# Tuning a minibinder against a thioredoxin

A phenylalanine on a helix of this Cytophagales thioredoxin gives the binding site its landmark. Around it lie a methionine, a histidine and a β-strand bearing lysines. Thioredoxins are small proteins that reduce disulfide bonds in other proteins.

The target sequence: MPKKNPKEIITKGLDAVLVDFRADWCGPCQTMDPIIEEVLDGLGGKIKLLKLNIDKHPQMAQQFAVRSIPHYILFKKGKILWRKGGILPKRELEKALKGFV

The starting design, a 92-residue minibinder: DAEIFREGAEMFREVDLDSPEIMEGLRRAEQSPEFRREVREAARYAREEGISPQTTRNVKLLMRIVHMAENGVLFPPGIELYANGKRINHHQ

The two are predicted to dock like this:
Amino acid sequence: MPKKNPKEIITKGLDAVLVDFRADWCGPCQTMDPIIEEVLDGLGGKIKLLKLNIDKHPQMAQQFAVRSIPHYILFKKGKILWRKGGILPKRELEKALKGFV
Amino acid sequence: DAEIFREGAEMFREVDLDSPEIMEGLRRAEQSPEFRREVREAARYAREEGISPQTTRNVKLLMRIVHMAENGVLFPPGIELYANGKRINHHQ
């Protein structure tokens, strides 16, 4: 039986959250919506999606140093694993998220 | 612990906190032993890895938002949590 590192066990199979900083007026954010939904569904629903409207919550954007939208942060169990500003192609989003499920 | 609660209160400043239901929901969500343990573990990890205090605080805020949403805390508009393509949090 292979032995597992305790830190490795803690980080594997745990839910991750993709944070989507956005606003209602943001056309590029709306363009990303179906892409995000398709990618997350293709990953078996293992990543939760948190949408944060920065017009309604501008202090959230400041706290996370978000200077433009869309902006994405992937975090899991208290660690930021990845972040990206701007839109990105489906393949790039899949590649970024696949390694953390 | 008091600092985490203060930061959460500032985040929800625009929510109507006169509602006893909302205030009770916030209180129950903040008292979870599992959540407190996860926050302590995240803080310990951040210290061991040399992660900045600002990054650590930001991550704790994200952990708090997700935890409150999963425990049915009413949220102001503009904070939406989805699992398996379905929205799981409620708001006014």

The structures and outcomes here are all computed predictions, with no affinity measurements to back them.

At the start, the binder's fourth helix sets L62 against the landmark, target F64, along with target V19 and F75. Binder E70 forms a salt bridge with target K48, while binder residues 78 to 82 run alongside the target strand, joined to it by backbone hydrogen bonds. A script picks the substitutions, and each mutant is built on the best design so far and compared with it. Substitutions always refer to the binder.

1. With E48D, M63E and A83G, predicted affinity rises. Binder M63 rests against target G78, and the glutamate replacing it hydrogen-bonds to that glycine's backbone. Binder G83 gives up most of the alanine's contact with target K48, and binder position 48 has no lasting contact either way. Elsewhere, binder D16 and L17 engage target Q59 and M60. The new hydrogen bond may help, but no substitution is tested alone. All three carry forward.

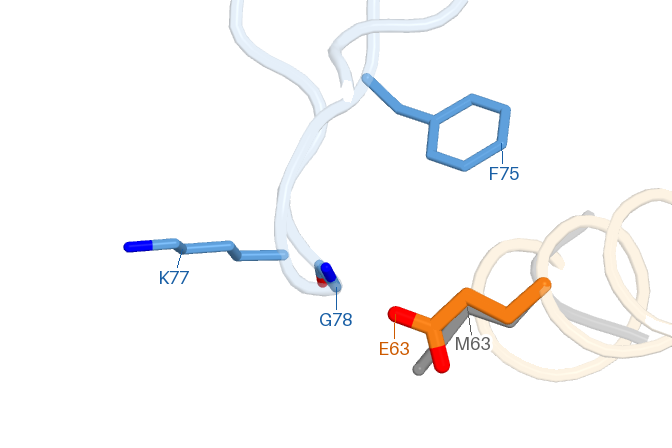
M63E beside target F75, K77 and G78, with the old side chain in gray, the new one in orange and target residues in blue. Each close-up shows one of several predicted models, with close polar atoms joined by dashes; the text goes by what most predictions agree on, which may be fewer bonds.

2. L62Y, E70Y and L81A make predicted affinity fall sharply. The mutant cannot be placed reliably on the target, so only the old contacts offer clues. Tyrosine adds bulk and a hydroxyl where binder L62 meets target F64 and F75. E70Y removes the charge paired with target K48, and L81A shortens a side chain lying against target K48 and L50. Any of these could be costly.

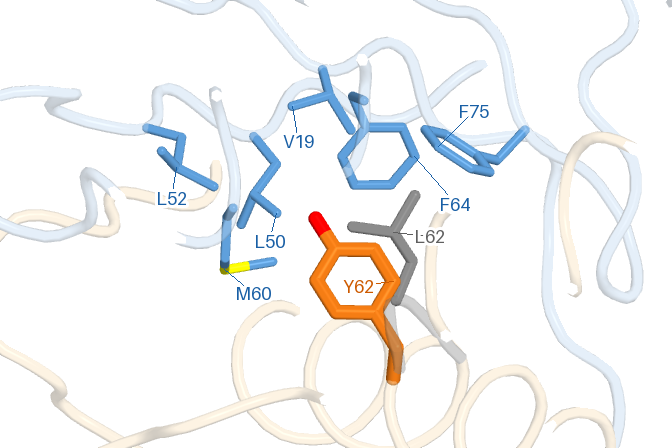
L62Y among target V19, L50, L52, M60, F64 and F75.

3. The combination of L61H, E63P and I79V brings a steep fall in predicted affinity, with no dependable bound arrangement. Histidine is more polar than the leucine touching target M60, and valine has less reach than the isoleucine against target L52 and H57. Proline cannot make the glutamate's hydrogen bond to target G78 and probably distorts the binder's fourth helix.

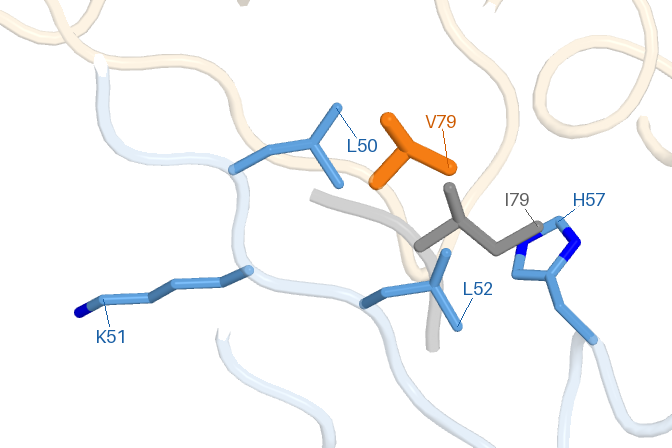
I79V near target L50, K51, L52 and H57.

4. For L61K, E70G and Y82W, predicted affinity falls a long way, and the binder shifts on the target. Binder K61 loses the leucine's contact with target M60, and binder G70 loses the salt bridge to target K48. The tryptophan preserves the tyrosine's backbone bond to target L49 and its packing on target K51, making the other two substitutions likelier causes.

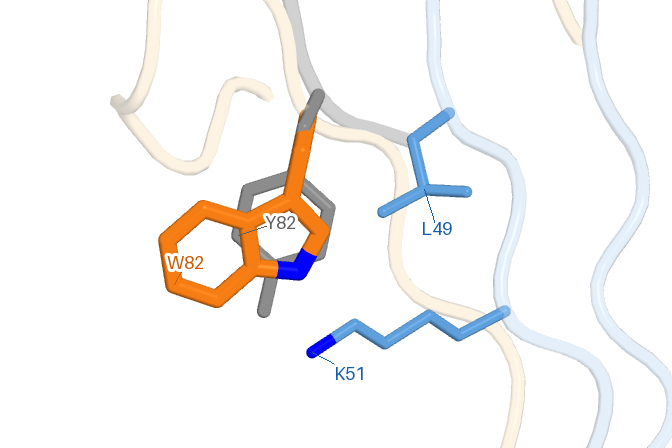
Y82W alongside target L49 and K51.

5. Pairing E63M with L74P makes predicted affinity fall. Methionine trades the hydrogen bond to target G78 for packing. Binder L62 gains target V19, but binder D16 and L17 let go of target Q59 and M60. Binder position 74 makes no persistent contact in either form, though proline could reshape its loop. The two effects cannot be separated.

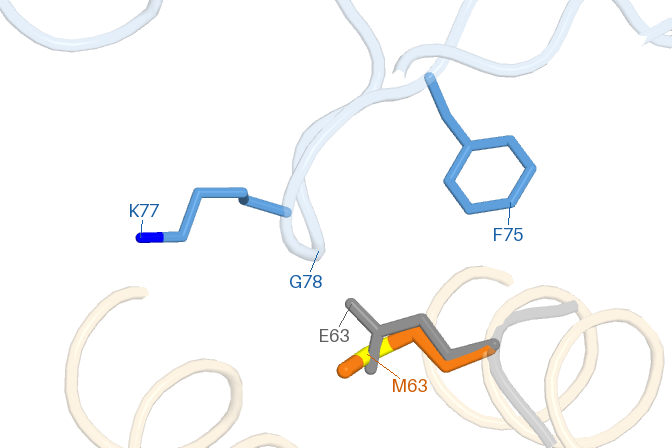
E63M with target F75, K77 and G78.

6. When D16G and G83A arrive together, predicted affinity rises. The restored alanine again sits against target K48. Binder position 16 loses its backbone hydrogen bond to target Q59, but neighboring V15 now meets target Q59 and M60, and binder N58 adds a hydrogen bond to target Q63. Glycine's flexibility may let that stretch settle, although the alanine could also explain the gain. Both are kept.

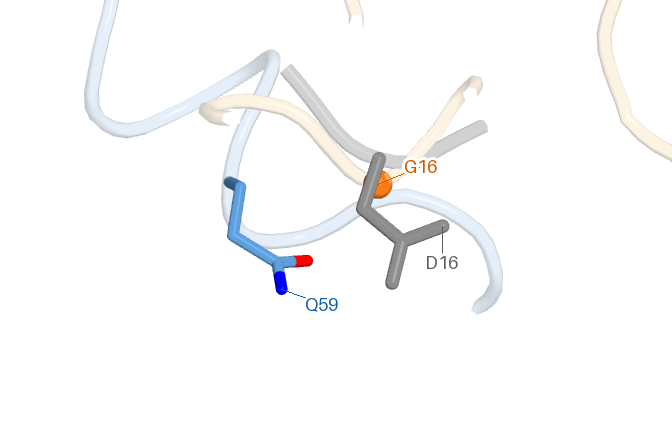
D16G next to target Q59.

7. G78Y and E80Y produce a large fall in predicted affinity, leaving the binder's placement uncertain. The original residues bond through their backbones to target N53 and K51, respectively. Tyrosine can make such bonds too, so the trouble may be crowding by the rings or the loss of a backbone shape that glycine adopts easily.

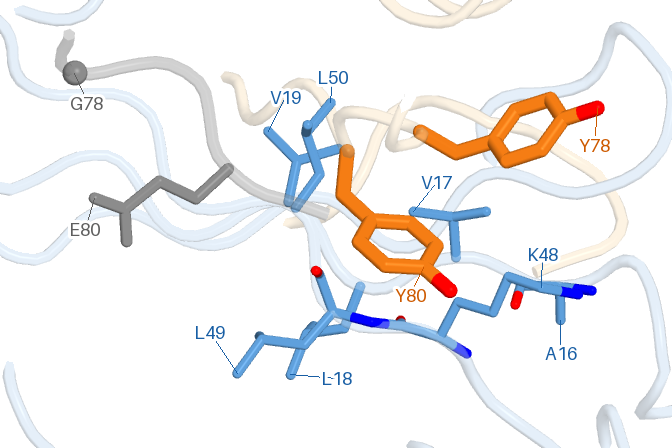
G78Y and E80Y, overlaid on the earlier design's pose, with target residues including V17, V19, K48 and L50.

8. With S32N and E63M, predicted affinity rises, and both join the best design so far. By now binder E63 lies against target F75, without its earlier hydrogen bond. Methionine returns to target G78, while binder V66 picks up target F75 and binder L61 loses target M60. Binder position 32 has no stable contact before or after. E63M also appears in mutant 5, so its value may depend on its surroundings, or the accompanying substitutions may decide both outcomes.

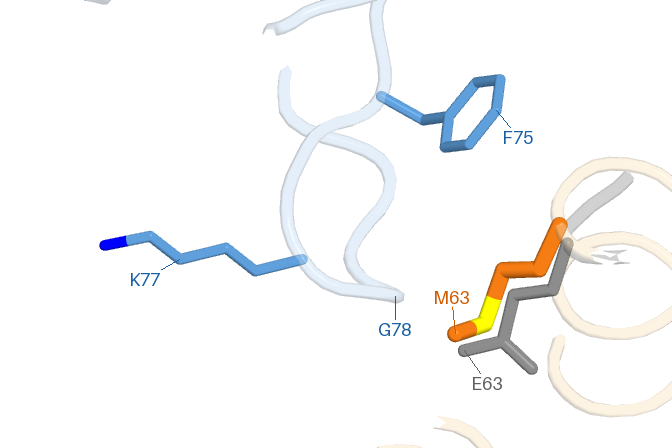
E63M shown against target F75, K77 and G78.

9. L17F, E38D and L61I leave predicted affinity about level. The isoleucine keeps target F64 and adds target M60 and Q63, the phenylalanine settles against target H57, and the aspartate drops a faint contact with target L14. Extra contacts do not guarantee a better design, and these substitutions are not retained.

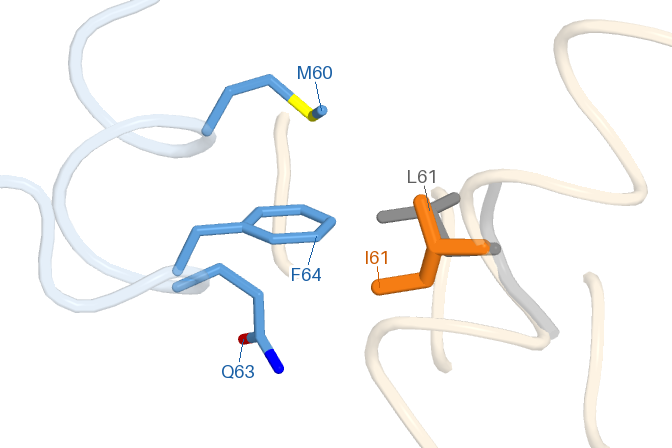
L61I beside target M60, Q63 and F64.

10. After R37Y and N84S, predicted affinity falls sharply. The tyrosine reaches target P6, whereas the arginine has no regular partner. The serine grazes target G45, much as the asparagine does, and binder V59 moves from target I80 to target F75. These modest changes do not explain so large a loss.

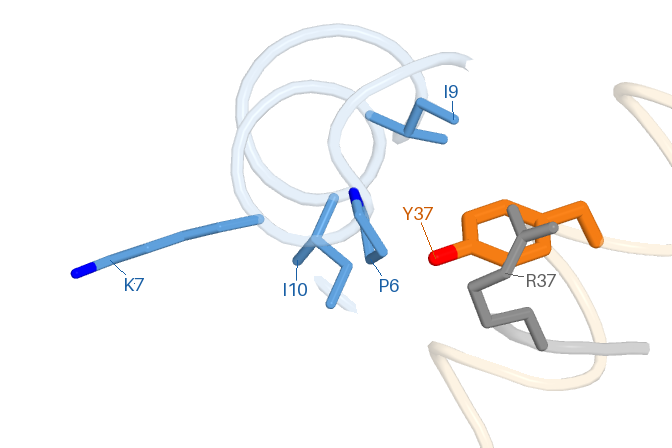
R37Y near target P6, K7, I9 and I10.

11. Y45H and Y82W yield essentially unchanged predicted affinity and are not adopted. Histidine takes over the packing on target K79, while tryptophan maintains the backbone bond to target L49 and the contact with target K51. Both positions seem to accept another ring against a lysine, which supports the idea that Y82W is not the main problem in mutant 4.

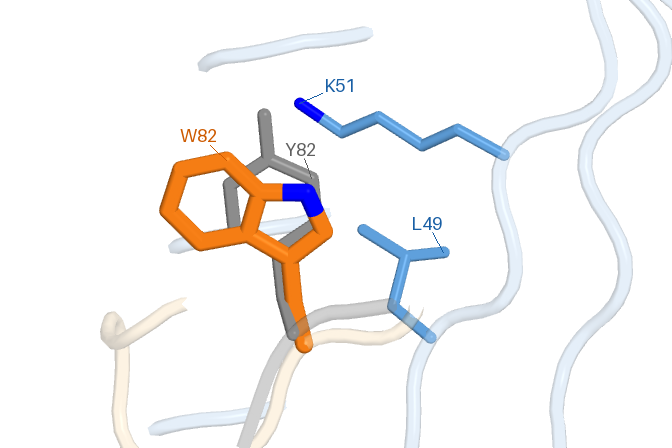
Y82W with target L49 and K51.

12. With E38L and Y82E, predicted affinity falls steeply. The local contacts look attractive: leucine meets target G13 and L14, and glutamate keeps the backbone bond to target L49 while adding a salt bridge to target K51. However, the binder as a whole changes position. The new contacts may come at the expense of the overall fit, or the lost aromatic ring may matter.

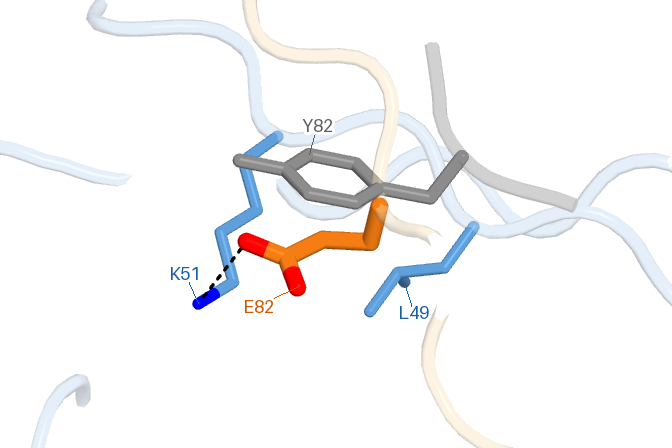
Y82E next to target L49 and K51.

13. For E41Q and P76V, predicted affinity holds about steady. Neither residue at binder position 41 engages the target consistently. Valine only brushes target H57, where the proline sits snugly, suggesting that this contact can loosen at little cost. The best design so far stays as it is.

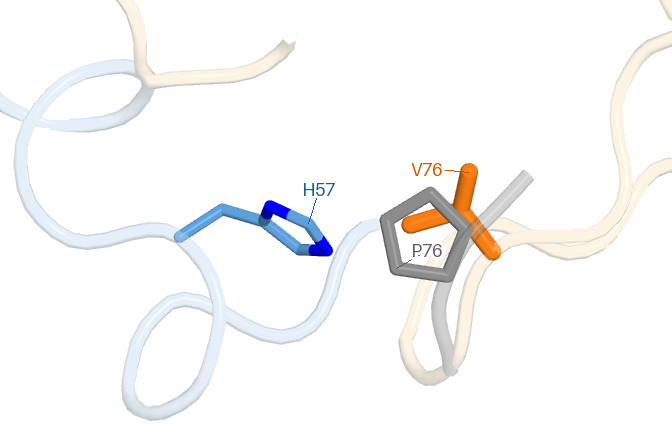
P76V beside target H57.

14. L17S and R37W lead to a large fall in predicted affinity, and no trustworthy complex emerges. The old contacts explain little, since binder L17 only skims target H57 and M60 and binder R37 has no steady partner. As in mutant 10, an aromatic ring replaces that arginine, which may be unfavorable, though losing the leucine could also disturb the binder's fold.

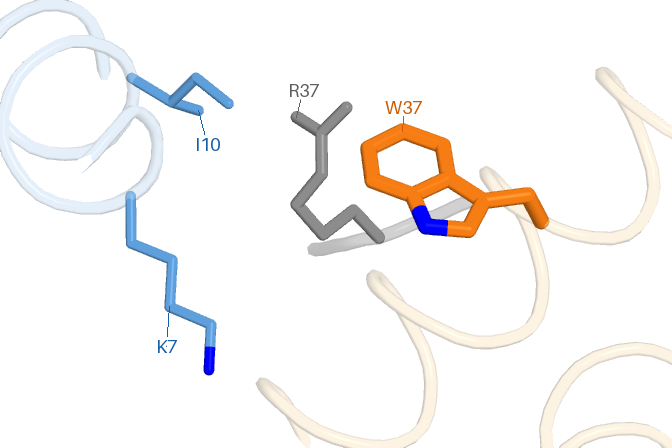
R37W, overlaid on the earlier design's pose, near target K7 and I10.

15. E10R and A83L barely move predicted affinity, and neither is kept. Binder position 10 stays out of regular contact. The leucine exchanges the alanine's packing on target K48 for glancing contacts with target G45, I47 and K48, so there seems to be room for a larger side chain but little reward.

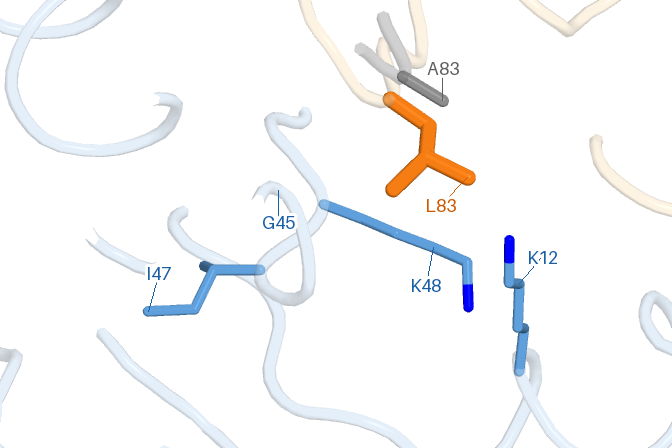
A83L among target K12, G45, I47 and K48.

16. Combining L17I with L61E makes predicted affinity fall heavily, with the bound arrangement unresolved. L17I is a conservative change at a marginal contact. L61E puts a negative charge where leucine touches target F64 and is the stronger suspect, because a carboxylate gains little from a nonpolar ring in return for shedding water.

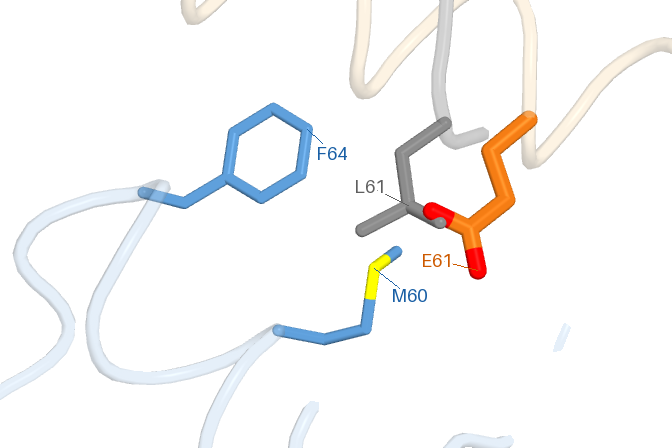
L61E beside target M60 and F64.

17. With L62A, P76E and E80R, predicted affinity falls sharply. Alanine loses the leucine's contacts with target V19, F64 and F75. Binder E76 still touches target H57, binder R80 retains the backbone bond to target K51, and binder L17 gains target M60. The vacated hydrophobic patch is the most plausible cause.

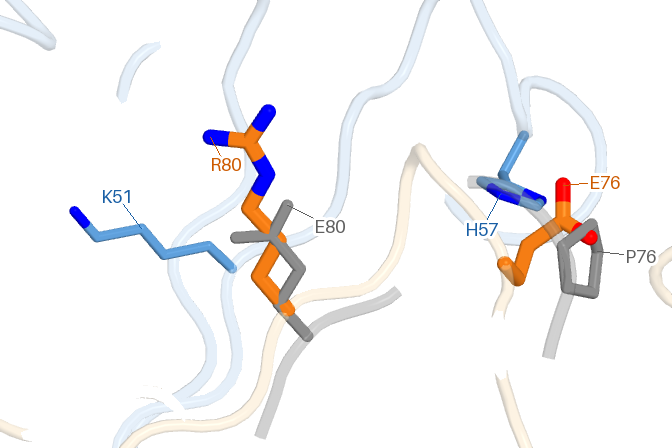
E80R and P76E with target K51 and H57.

The best design overall is mutant 8: DAEIFREGAEMFREVGLDSPEIMEGLRRAEQNPEFRREVREAARYARDEGISPQTTRNVKLLMRIVHMAENGVLFPPGIELYANGKRINHHQ

It differs from the start by D16G, S32N and E48D, since binder positions 63 and 83 have returned to their original residues. Its predicted affinity is far higher than the starting design's, and its interface is modelled with confidence. Of the changed residues, only G16 makes a steady target contact, a backbone hydrogen bond to target Q59 in the final model, so direct contacts account for the gain only in part.

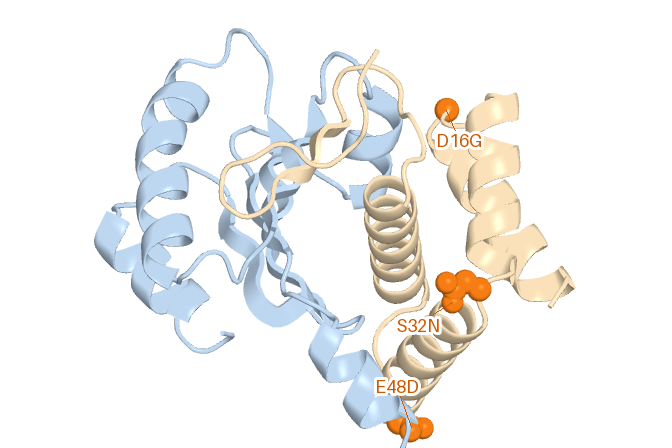
The whole final complex, with the target in pale blue, the binder in pale orange and side chains that differ from the start as orange spheres.

What does this target want from a binder? Because the substitutions come in groups, lessons about single positions are inferences. The predictions favor a helix with a nonpolar face: leucine at binder position 62 against target V19, F64 and F75, leucine or isoleucine at 61, and support from binder V59, M63, I65 and V66. Polar contacts flank that face, with binder N58 bonding to target Q63 and binder E70 pairing with target K48.

They also favor backbone pairing with target L49, K51 and N53, from a binder segment with glycine at 78, aliphatic side chains at 79 and 81, and an aromatic ring at 82. Farther out, binder V15 and G16 suit the surface around target Q59, and a ring at binder position 45 suits target K79. The changes to avoid in the binder, judging by the predictions, are polar or charged residues at 61, a much smaller or bulkier residue at 62, proline within the interface helix, loss of the acid at 70, tyrosines at 78 and 80 together, and aromatic rings at 37.